Fitting a nanobody to a YCII-related protein

A surface that mixes greasy and charged side chains sets a binder two tasks: it must cover the nonpolar groups, and it must offer partners to any polar groups that it cuts off from water. The site considered here, on a YCII-related domain-containing protein from an unclassified Mesorhizobium, is such a surface, with valine and leucine lying among glutamine, lysine and glutamate. All structures and binding effects described here are computed predictions, not laboratory findings.

Target sequence: MSTFREAVHASEQESTQGMLGLLVYALLLEKTPLWNEDAGGRIARIGEHIGYYAELERQNKVFLAGPFVDDPDHPDGMILLKVASEAEAHEIAQGDIFHVLKYRTYRVRPWLINKGALDLSVHFSDRSFNLA

Starting nanobody: QVQLQESGGGLVQPGGSLRLSCAASGSDFRIDDAGWYRQPPGKQREWVATILSSGSTRYADSVKGRFAISRDNAKNTVYLQMNDLKPEDTAVYYCNALHKKEVSWGQGTQVTVSS

The predicted pose of the binder on its target:
């Protein structure tokens, strides 16, 4: 039995060999009824909310973030955190004014990024880049 | 279905203390996150304090160091200890609580700080 279990484990390791293997912690964000019921209070705090994650991005702790656009009011979203632990991901989420004021709830899910592609254009003359 | 009941408000002199309570009633309601808000006379409701399910606390700058939010899970109750009260703390105080994705509010309790 241990030989079978060891063989299955070794096969899984071989199938992921050479993949990126970047562990991130996904914050899955969902609105509460307060999102719309207290839109004025939420809008008054949106600068604080945006600035909070912009600072985390400067610290290389935010990998990707954005709303799900299948709702025209943009209530739900996801933030992928490059942090050391699930505990750190929870600490970051709990510092977000939108969670403190109950406009959103969150869940944390660890997510292993094995595949992806990025096309980057760099323009030498004006020293710009485009990410598409 | 879920009812929150604030208590502990009243008239107090400047520099005094009060403890507000927010008790949840109704079947199977458990408080995940809770908060206190206040509405001063003629002003919009403003956030005061939050206690998260983790036990972490957050405070508005105007009350830091003077107010303390806490909870007693056995009693399904959230507290706001208010110390060094000032006339500008005069307001109707409301609690709210999150359970799953639903937010419930209490009806409010009056706090008046006046000599």

Residues are numbered sequentially along each chain, not by an antibody scheme. Of the nanobody's three binding loops, CDR1 initially meets target Lys102, CDR2 meets target Gln94 and Val100, and CDR3 reaches target Glu30, Thr32, Leu34, Lys102 and Thr105. Each trial alters the running best, at first the starting nanobody, and is compared with it. Substitutions always refer to the binder.

What does L52F+K101D, in CDR2 and CDR3, do to the starting design? Predicted affinity increases. Binder Leu52 rests only against target Gln94, whereas the broader Phe52 ring also covers target His99 and Val100. Binder Lys101 gives up its salt bridge to target Glu30, and Asp101 sits close to that like charge while hydrogen bonding to target Thr105. Elsewhere, binder Tyr37 gains contact with target Leu101, and binder Ser56 and Arg58 form new contacts with target Gln94. The added packing may outweigh the repulsion, though neither substitution is tested alone. Both carry forward.

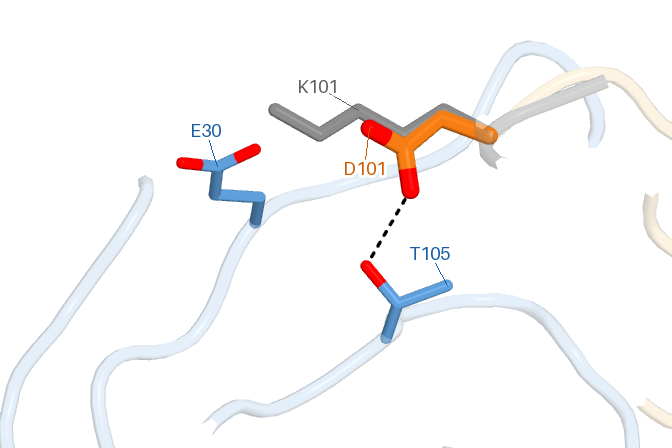
K101D near target Glu30 and Thr105, with the old side chain gray, the new one orange and target residues blue. In every panel, a dashed line is a polar contact in that particular model; some don't hold up in repeat predictions, and the text doesn't count them.

How does G35A+N96R, in CDR1 and CDR3, fare? It is predicted to bind far more weakly and is dropped. In the running best, binder Gly35 grazes target Lys102, and binder Asn96 hydrogen bonds to that lysine and lies against it. Arginine would put bulk and positive charge beside another positive group, a plausible penalty. The variant has no reliable modelled position, however, so its contacts can only be inferred.

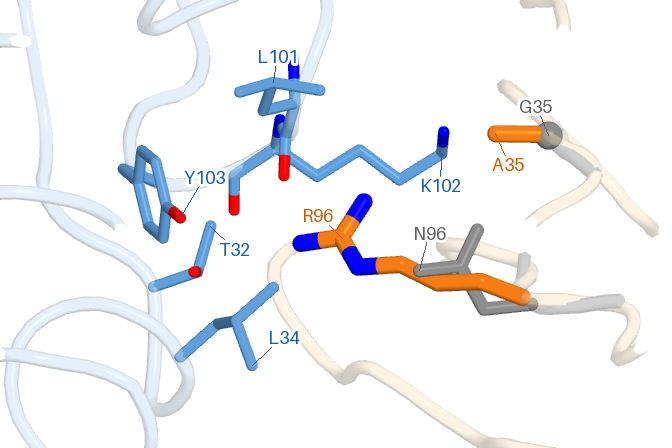
N96R+G35A overlaid on the earlier pose, with target Leu101, Lys102 and Tyr103.

What about G35A+F52V, in CDR1 and CDR2? This pair comes out far behind in the prediction, with no dependable pose. A short, branched valine probably cannot span target Gln94, His99 and Val100 as binder Phe52 does. G35A adds a methyl group near target Lys102 and also appears in the previous trial, so it may share the blame. Neither is kept.

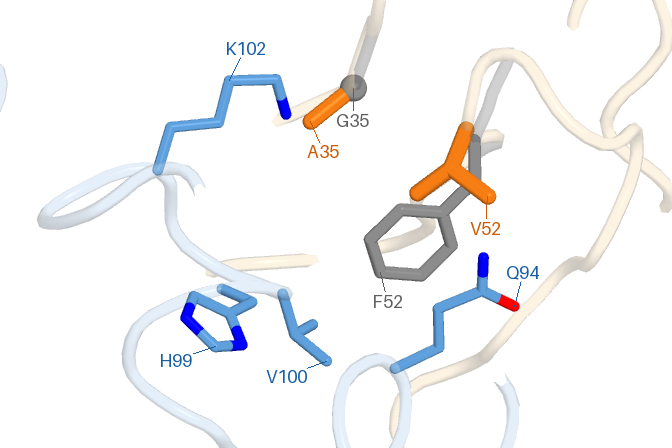
F52V+G35A overlaid on the earlier pose, with target Gln94, His99, Val100 and Lys102.

What follows from G35S+S54L, in the same two loops? The variant is predicted to bind more tightly and becomes the running best. Where glycine has no side chain to offer, binder Ser35 brings a small hydroxyl and gains a hydrogen bond to target Lys102. Binder Ser54, by now only brushing target Gln94, gives way to a leucine that leans on target His90. Either gain could offset the lost contact between binder Trp105 and target Leu34.

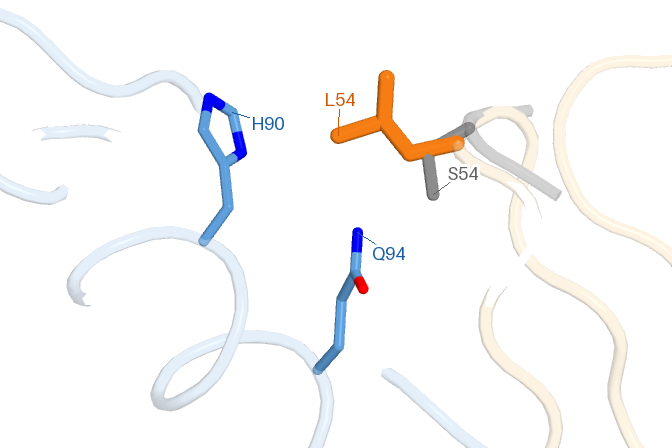
S54L with target His90 and Gln94.

How does the complex respond to F52Y+N96S+L98D, across CDR2 and CDR3? These substitutions are predicted to destabilize it greatly, leaving the binder's placement uncertain, and are discarded. Binder Leu98 lies against target Lys102 and Thr105; aspartate might attract the lysine's charged tip but would suit its hydrocarbon stem poorly. Serine may be too short to replace the bond from binder Asn96 to that lysine, and tyrosine adds a hydroxyl that needs room where binder Phe52 meets the target helix.

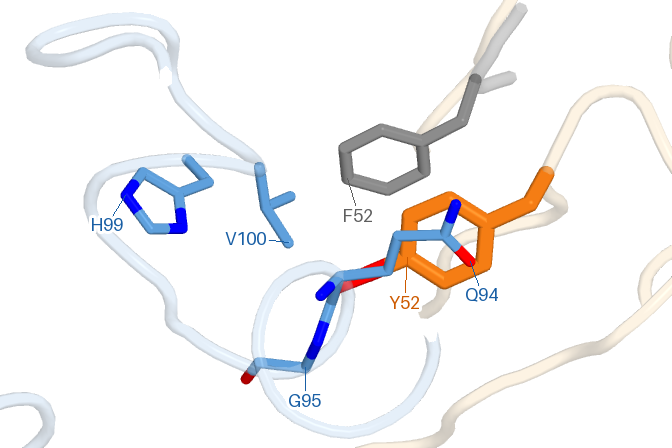
F52Y with target Gln94, Gly95, His99 and Val100.

What is the effect of A34R+A97G+L98F, in CDR1 and CDR3? Predicted affinity decreases sharply, and the running best stands. Binder Ala34 and Ala97 skim target Lys102, which binder Leu98 contacts more fully. Arginine and phenylalanine could crowd that lysine, the arginine repelling it too, while glycine could loosen CDR3. Without a trustworthy pose, these remain possibilities.

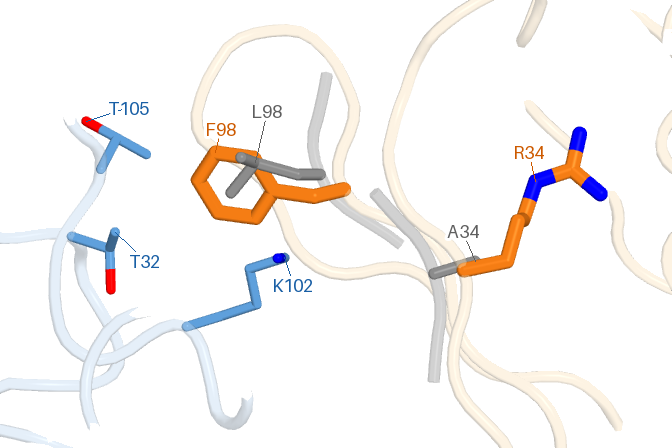
L98F+A34R with target Thr32, Lys102 and Thr105.

Where does F52T+N96T, with a threonine in each of CDR2 and CDR3, leave the design? Predicted affinity is much lower, no clear binding arrangement emerges, and the pair is set aside. Threonine offers much less surface than binder Phe52 does to target His99 and Val100. It can hydrogen bond, but its hydroxyl may not reach target Lys102 as the amide of binder Asn96 can.

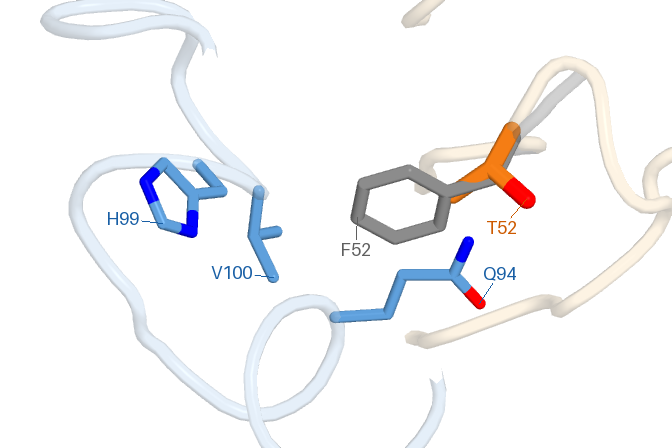
F52T overlaid on the earlier pose, with target Gln94, His99 and Val100.

What if the same positions take amides, as F52N+N96Q? The variant is predicted to bind much more weakly and is not retained. Its geometry is unresolved, but asparagine would replace the ring over target Val100 with a small polar group. Glutamine preserves the chemistry of binder Asn96, yet its extra carbon could misalign the hydrogen bond to target Lys102.

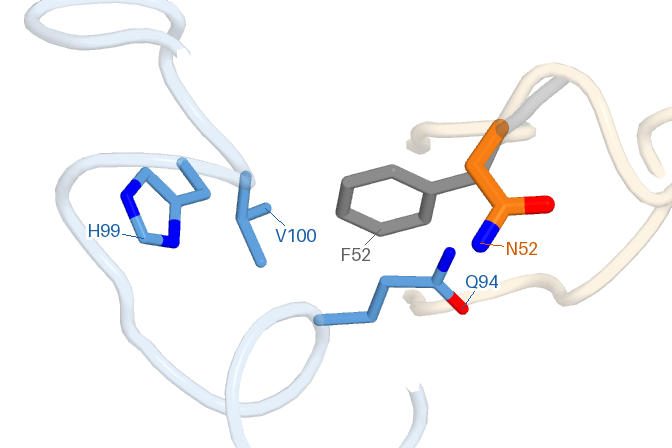
F52N overlaid on the earlier pose, with target Gln94, His99 and Val100.

How does L98Y+D101Q, entirely within CDR3, compare? It falls far behind in the prediction and is dropped, its pose in doubt. Glutamine removes the like charge that binder Asp101 holds near target Glu30, which would seem helpful, but may disturb the hydrogen bond to target Thr105. Tyrosine may also be too large for the space that binder Leu98 fills against target Lys102 and Thr105, as suspected for phenylalanine.

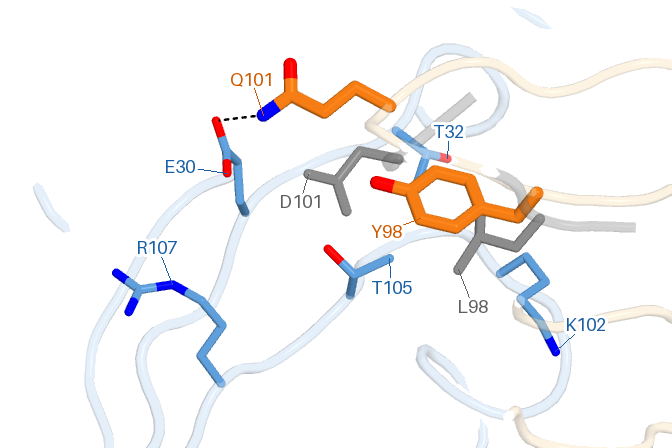
L98Y+D101Q with target Glu30, Lys102 and Thr105.

What comes of F52V+D101L+E102A, in CDR2 and CDR3? Predicted affinity decreases steeply, with no settled pose, so nothing carries forward. Valine again takes away the ring covering target Gln94, His99 and Val100. A leucine side chain cannot hydrogen bond to target Thr105, the partner of binder Asp101. Binder Glu102 has only a glancing contact with target Pro33, which says little about its role.

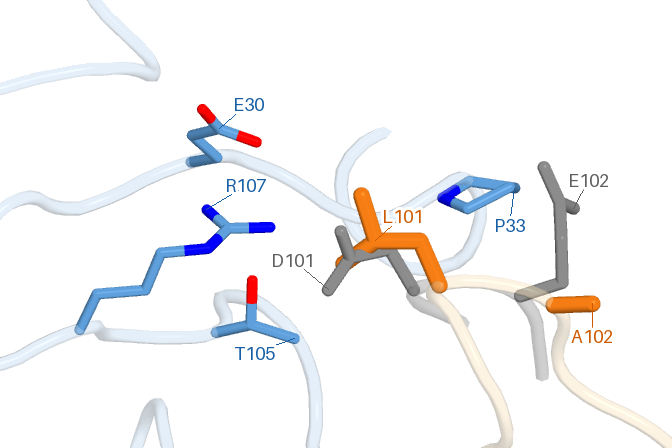
D101L+E102A overlaid on the earlier pose, with target Glu30, Pro33 and Thr105.

What happens when E102V+V103D shifts a negative charge along CDR3? The change is predicted to destabilize the complex severely and is rejected. In the running best, binder Glu102 just reaches target Pro33, and binder Val103 only grazes target Thr32 and Lys102. Such light contacts do not explain so large a loss, and the variant gives no reliable structure to consult. An altered loop shape is one possibility.

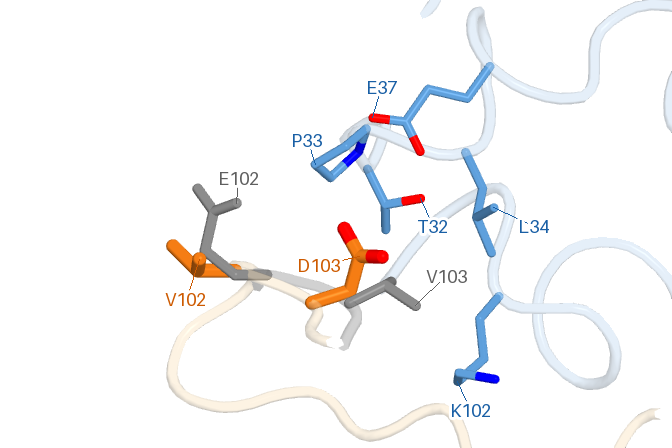
V103D+E102V with target Thr32, Pro33, Leu34, Glu37 and Lys102.

How does T50V+A97G, in CDR2 and CDR3, turn out? Predicted affinity is far lower and the placement unclear, so the running best stays. Binder Thr50 rests on target Val100 and hydrogen bonds to its backbone. Valine has nearly the same shape but no hydroxyl, which suggests that this bond matters. Still, exchanging binder Ala97, at the edge of target Lys102, for flexible glycine could contribute.

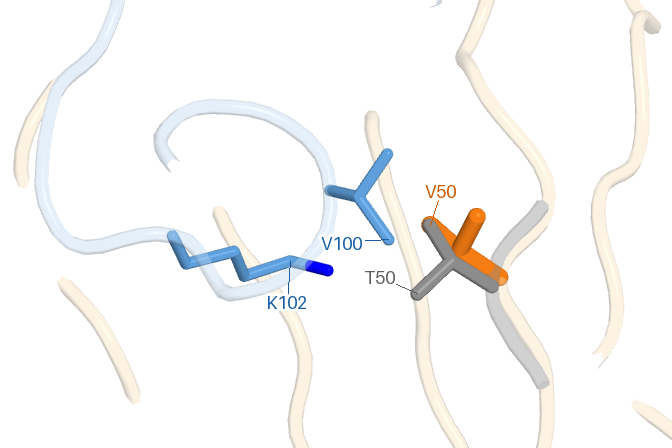
T50V with target Val100 and Lys102.

What does D32E+L54S+D101K, touching all three loops, produce? It comes out ahead in the prediction and becomes the running best. Two substitutions restore starting residues. Binder Lys101 recovers the salt bridge to target Glu30, replacing a like-charge pairing at the cost of the hydrogen bond to target Thr105. Binder Ser54 trades leucine's contact with target His90 for a hydrogen bond to target Gln94. Neither aspartate nor glutamate at binder position 32 keeps steady contact with the target. The restored polar pairings are the likeliest explanation, hinting that the earlier gains owe more to L52F and G35S than to their companions.

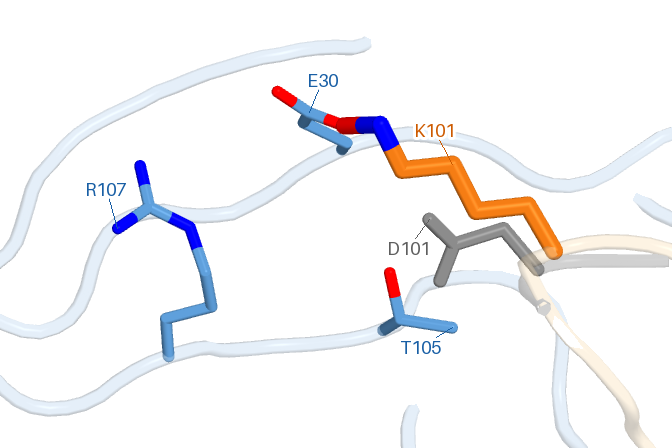
D101K with target Glu30, Thr105 and Arg107.

How does F52M+R58T, within CDR2, affect binding? The variant is predicted to bind far more weakly, cannot be placed with confidence, and is discarded. Binder Arg58 forms a salt bridge with target Glu91, hydrogen bonds to the backbone of target Gln94, and lies along that residue and target Val100. Threonine lacks the charge and probably the reach for this. Methionine keeps binder position 52 nonpolar but loses the flat, rigid ring.

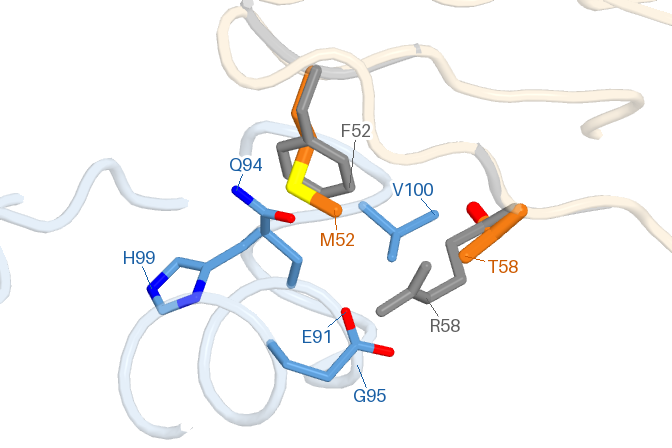
R58T+F52M overlaid on the earlier pose, with target Glu91, Gln94, His99 and Val100.

What results from F52P+S54D+V103L, in CDR2 and CDR3? Predicted affinity decreases greatly, and the variant, lacking a dependable pose, is left out. Proline removes the aromatic cover on the target helix and may bend CDR2. Aspartate adds a charge where binder Ser54 hydrogen bonds to target Gln94, and leucine may fit differently where binder Val103 now meets target Leu34. Their shares cannot be separated.

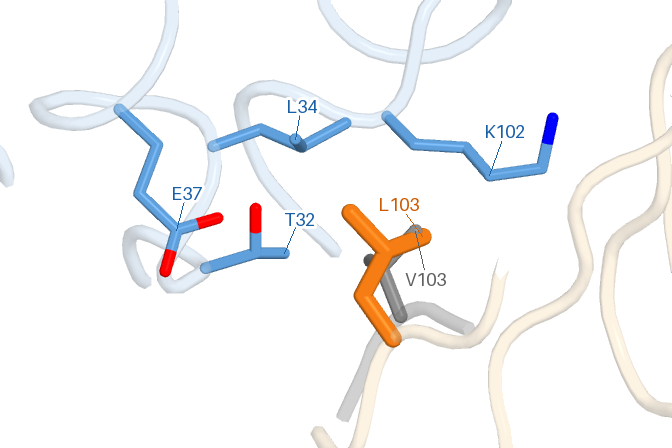
V103L overlaid on the earlier pose, with target Thr32, Leu34, Glu37 and Lys102.

How does S35Y+T50S, in CDR1 and CDR2, perform? It ends up far behind in the prediction, with uncertain geometry, and is not adopted. Both positions keep a hydroxyl, but tyrosine holds its own much farther out than binder Ser35 does and may collide with target Lys102. Serine could preserve the bond from binder Thr50 to the backbone of target Val100, while losing a methyl group that may aid packing.

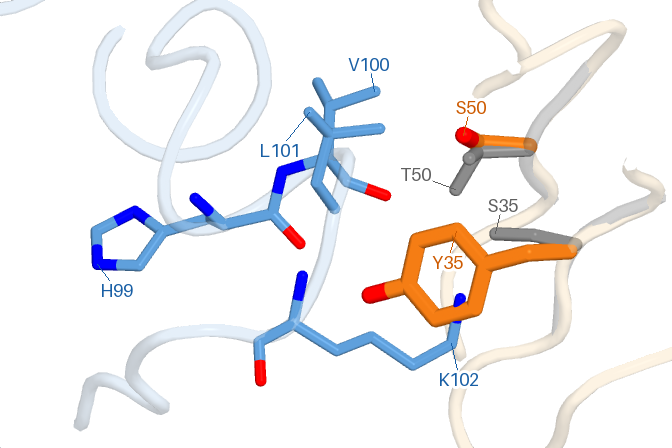
S35Y+T50S overlaid on the earlier pose, with target Val100, Leu101 and Lys102.

What about D33Y+S35Y+F52E, again in CDR1 and CDR2? The set is predicted to destabilize the complex strongly, and the running best is unchanged. No credible pose shows why. Tyrosines replacing binder Asp33, which skims target Lys102, and binder Ser35, which hydrogen bonds to it, could crowd that lysine. Glutamate would put a charge where binder Phe52 covers the nonpolar target Val100.

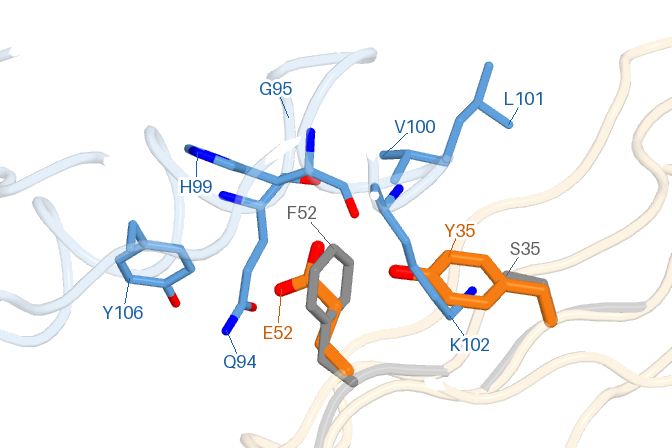
S35Y+F52E overlaid on the earlier pose, with target Gln94, His99, Val100 and Lys102.

What does R58G+A97I+V103T, in CDR2 and CDR3, do? Predicted affinity is much lower, the binding arrangement is unresolved, and none of the three is kept. Glycine erases the side chain that binder Arg58 extends to target Glu91, Gln94 and Val100, a likely cost. Isoleucine also adds bulk near target Lys102, and threonine makes the binder more polar beside target Leu34.

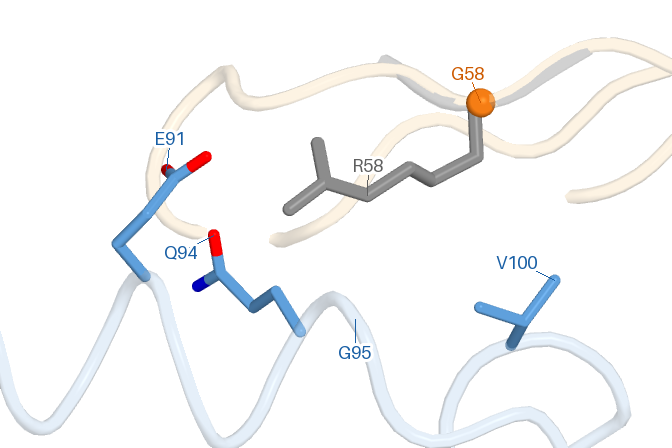
R58G overlaid on the earlier pose, with target Glu91, Gln94, Gly95 and Val100.

The best design overall is the one produced by D32E+L54S+D101K, which differs from the start by D32E+G35S+L52F. Its predicted affinity is far higher than that of the starting nanobody, and its interface is modelled with confidence.

Final sequence: QVQLQESGGGLVQPGGSLRLSCAASGSDFRIEDASWYRQPPGKQREWVATIFSSGSTRYADSVKGRFAISRDNAKNTVYLQMNDLKPEDTAVYYCNALHKKEVSWGQGTQVTVSS

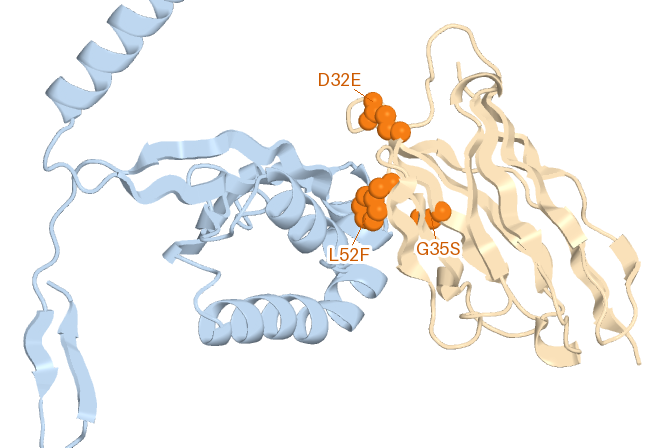
The whole final complex, with the target pale blue, the binder pale orange and side chains that differ from the start as orange spheres.

What, then, does this target want from a binder? Along the target surface from Glu91 to Leu101, the predictions favor nonpolar cover edged with polar bonds. The binder supplies a flat hydrophobic ring at Phe52, a long positive side chain at Arg58, and a compact hydroxyl-bearing one at Thr50. Binder Ser54 and Ser56 hydrogen bond to target Gln94, while the binder's framework aromatics Tyr37 and Trp47 cover target Leu101. Around target Lys102, the predictions favor small neutral hydrogen-bond partners, binder Ser35 and Asn96, beside the aliphatic binder Leu98. Binder Lys101 complements target Glu30, although aspartate there is tolerated, and binder Val103 gives target Leu34 a nonpolar neighbor.

The predictions disfavor designs that add bulk or positive charge around target Lys102, replace binder Phe52, shorten binder Arg58, or alter binder Thr50, Asn96, Leu98 or Val103. Because every trial combines substitutions, these cautions are patterns across designs and do not establish the effect of any single change.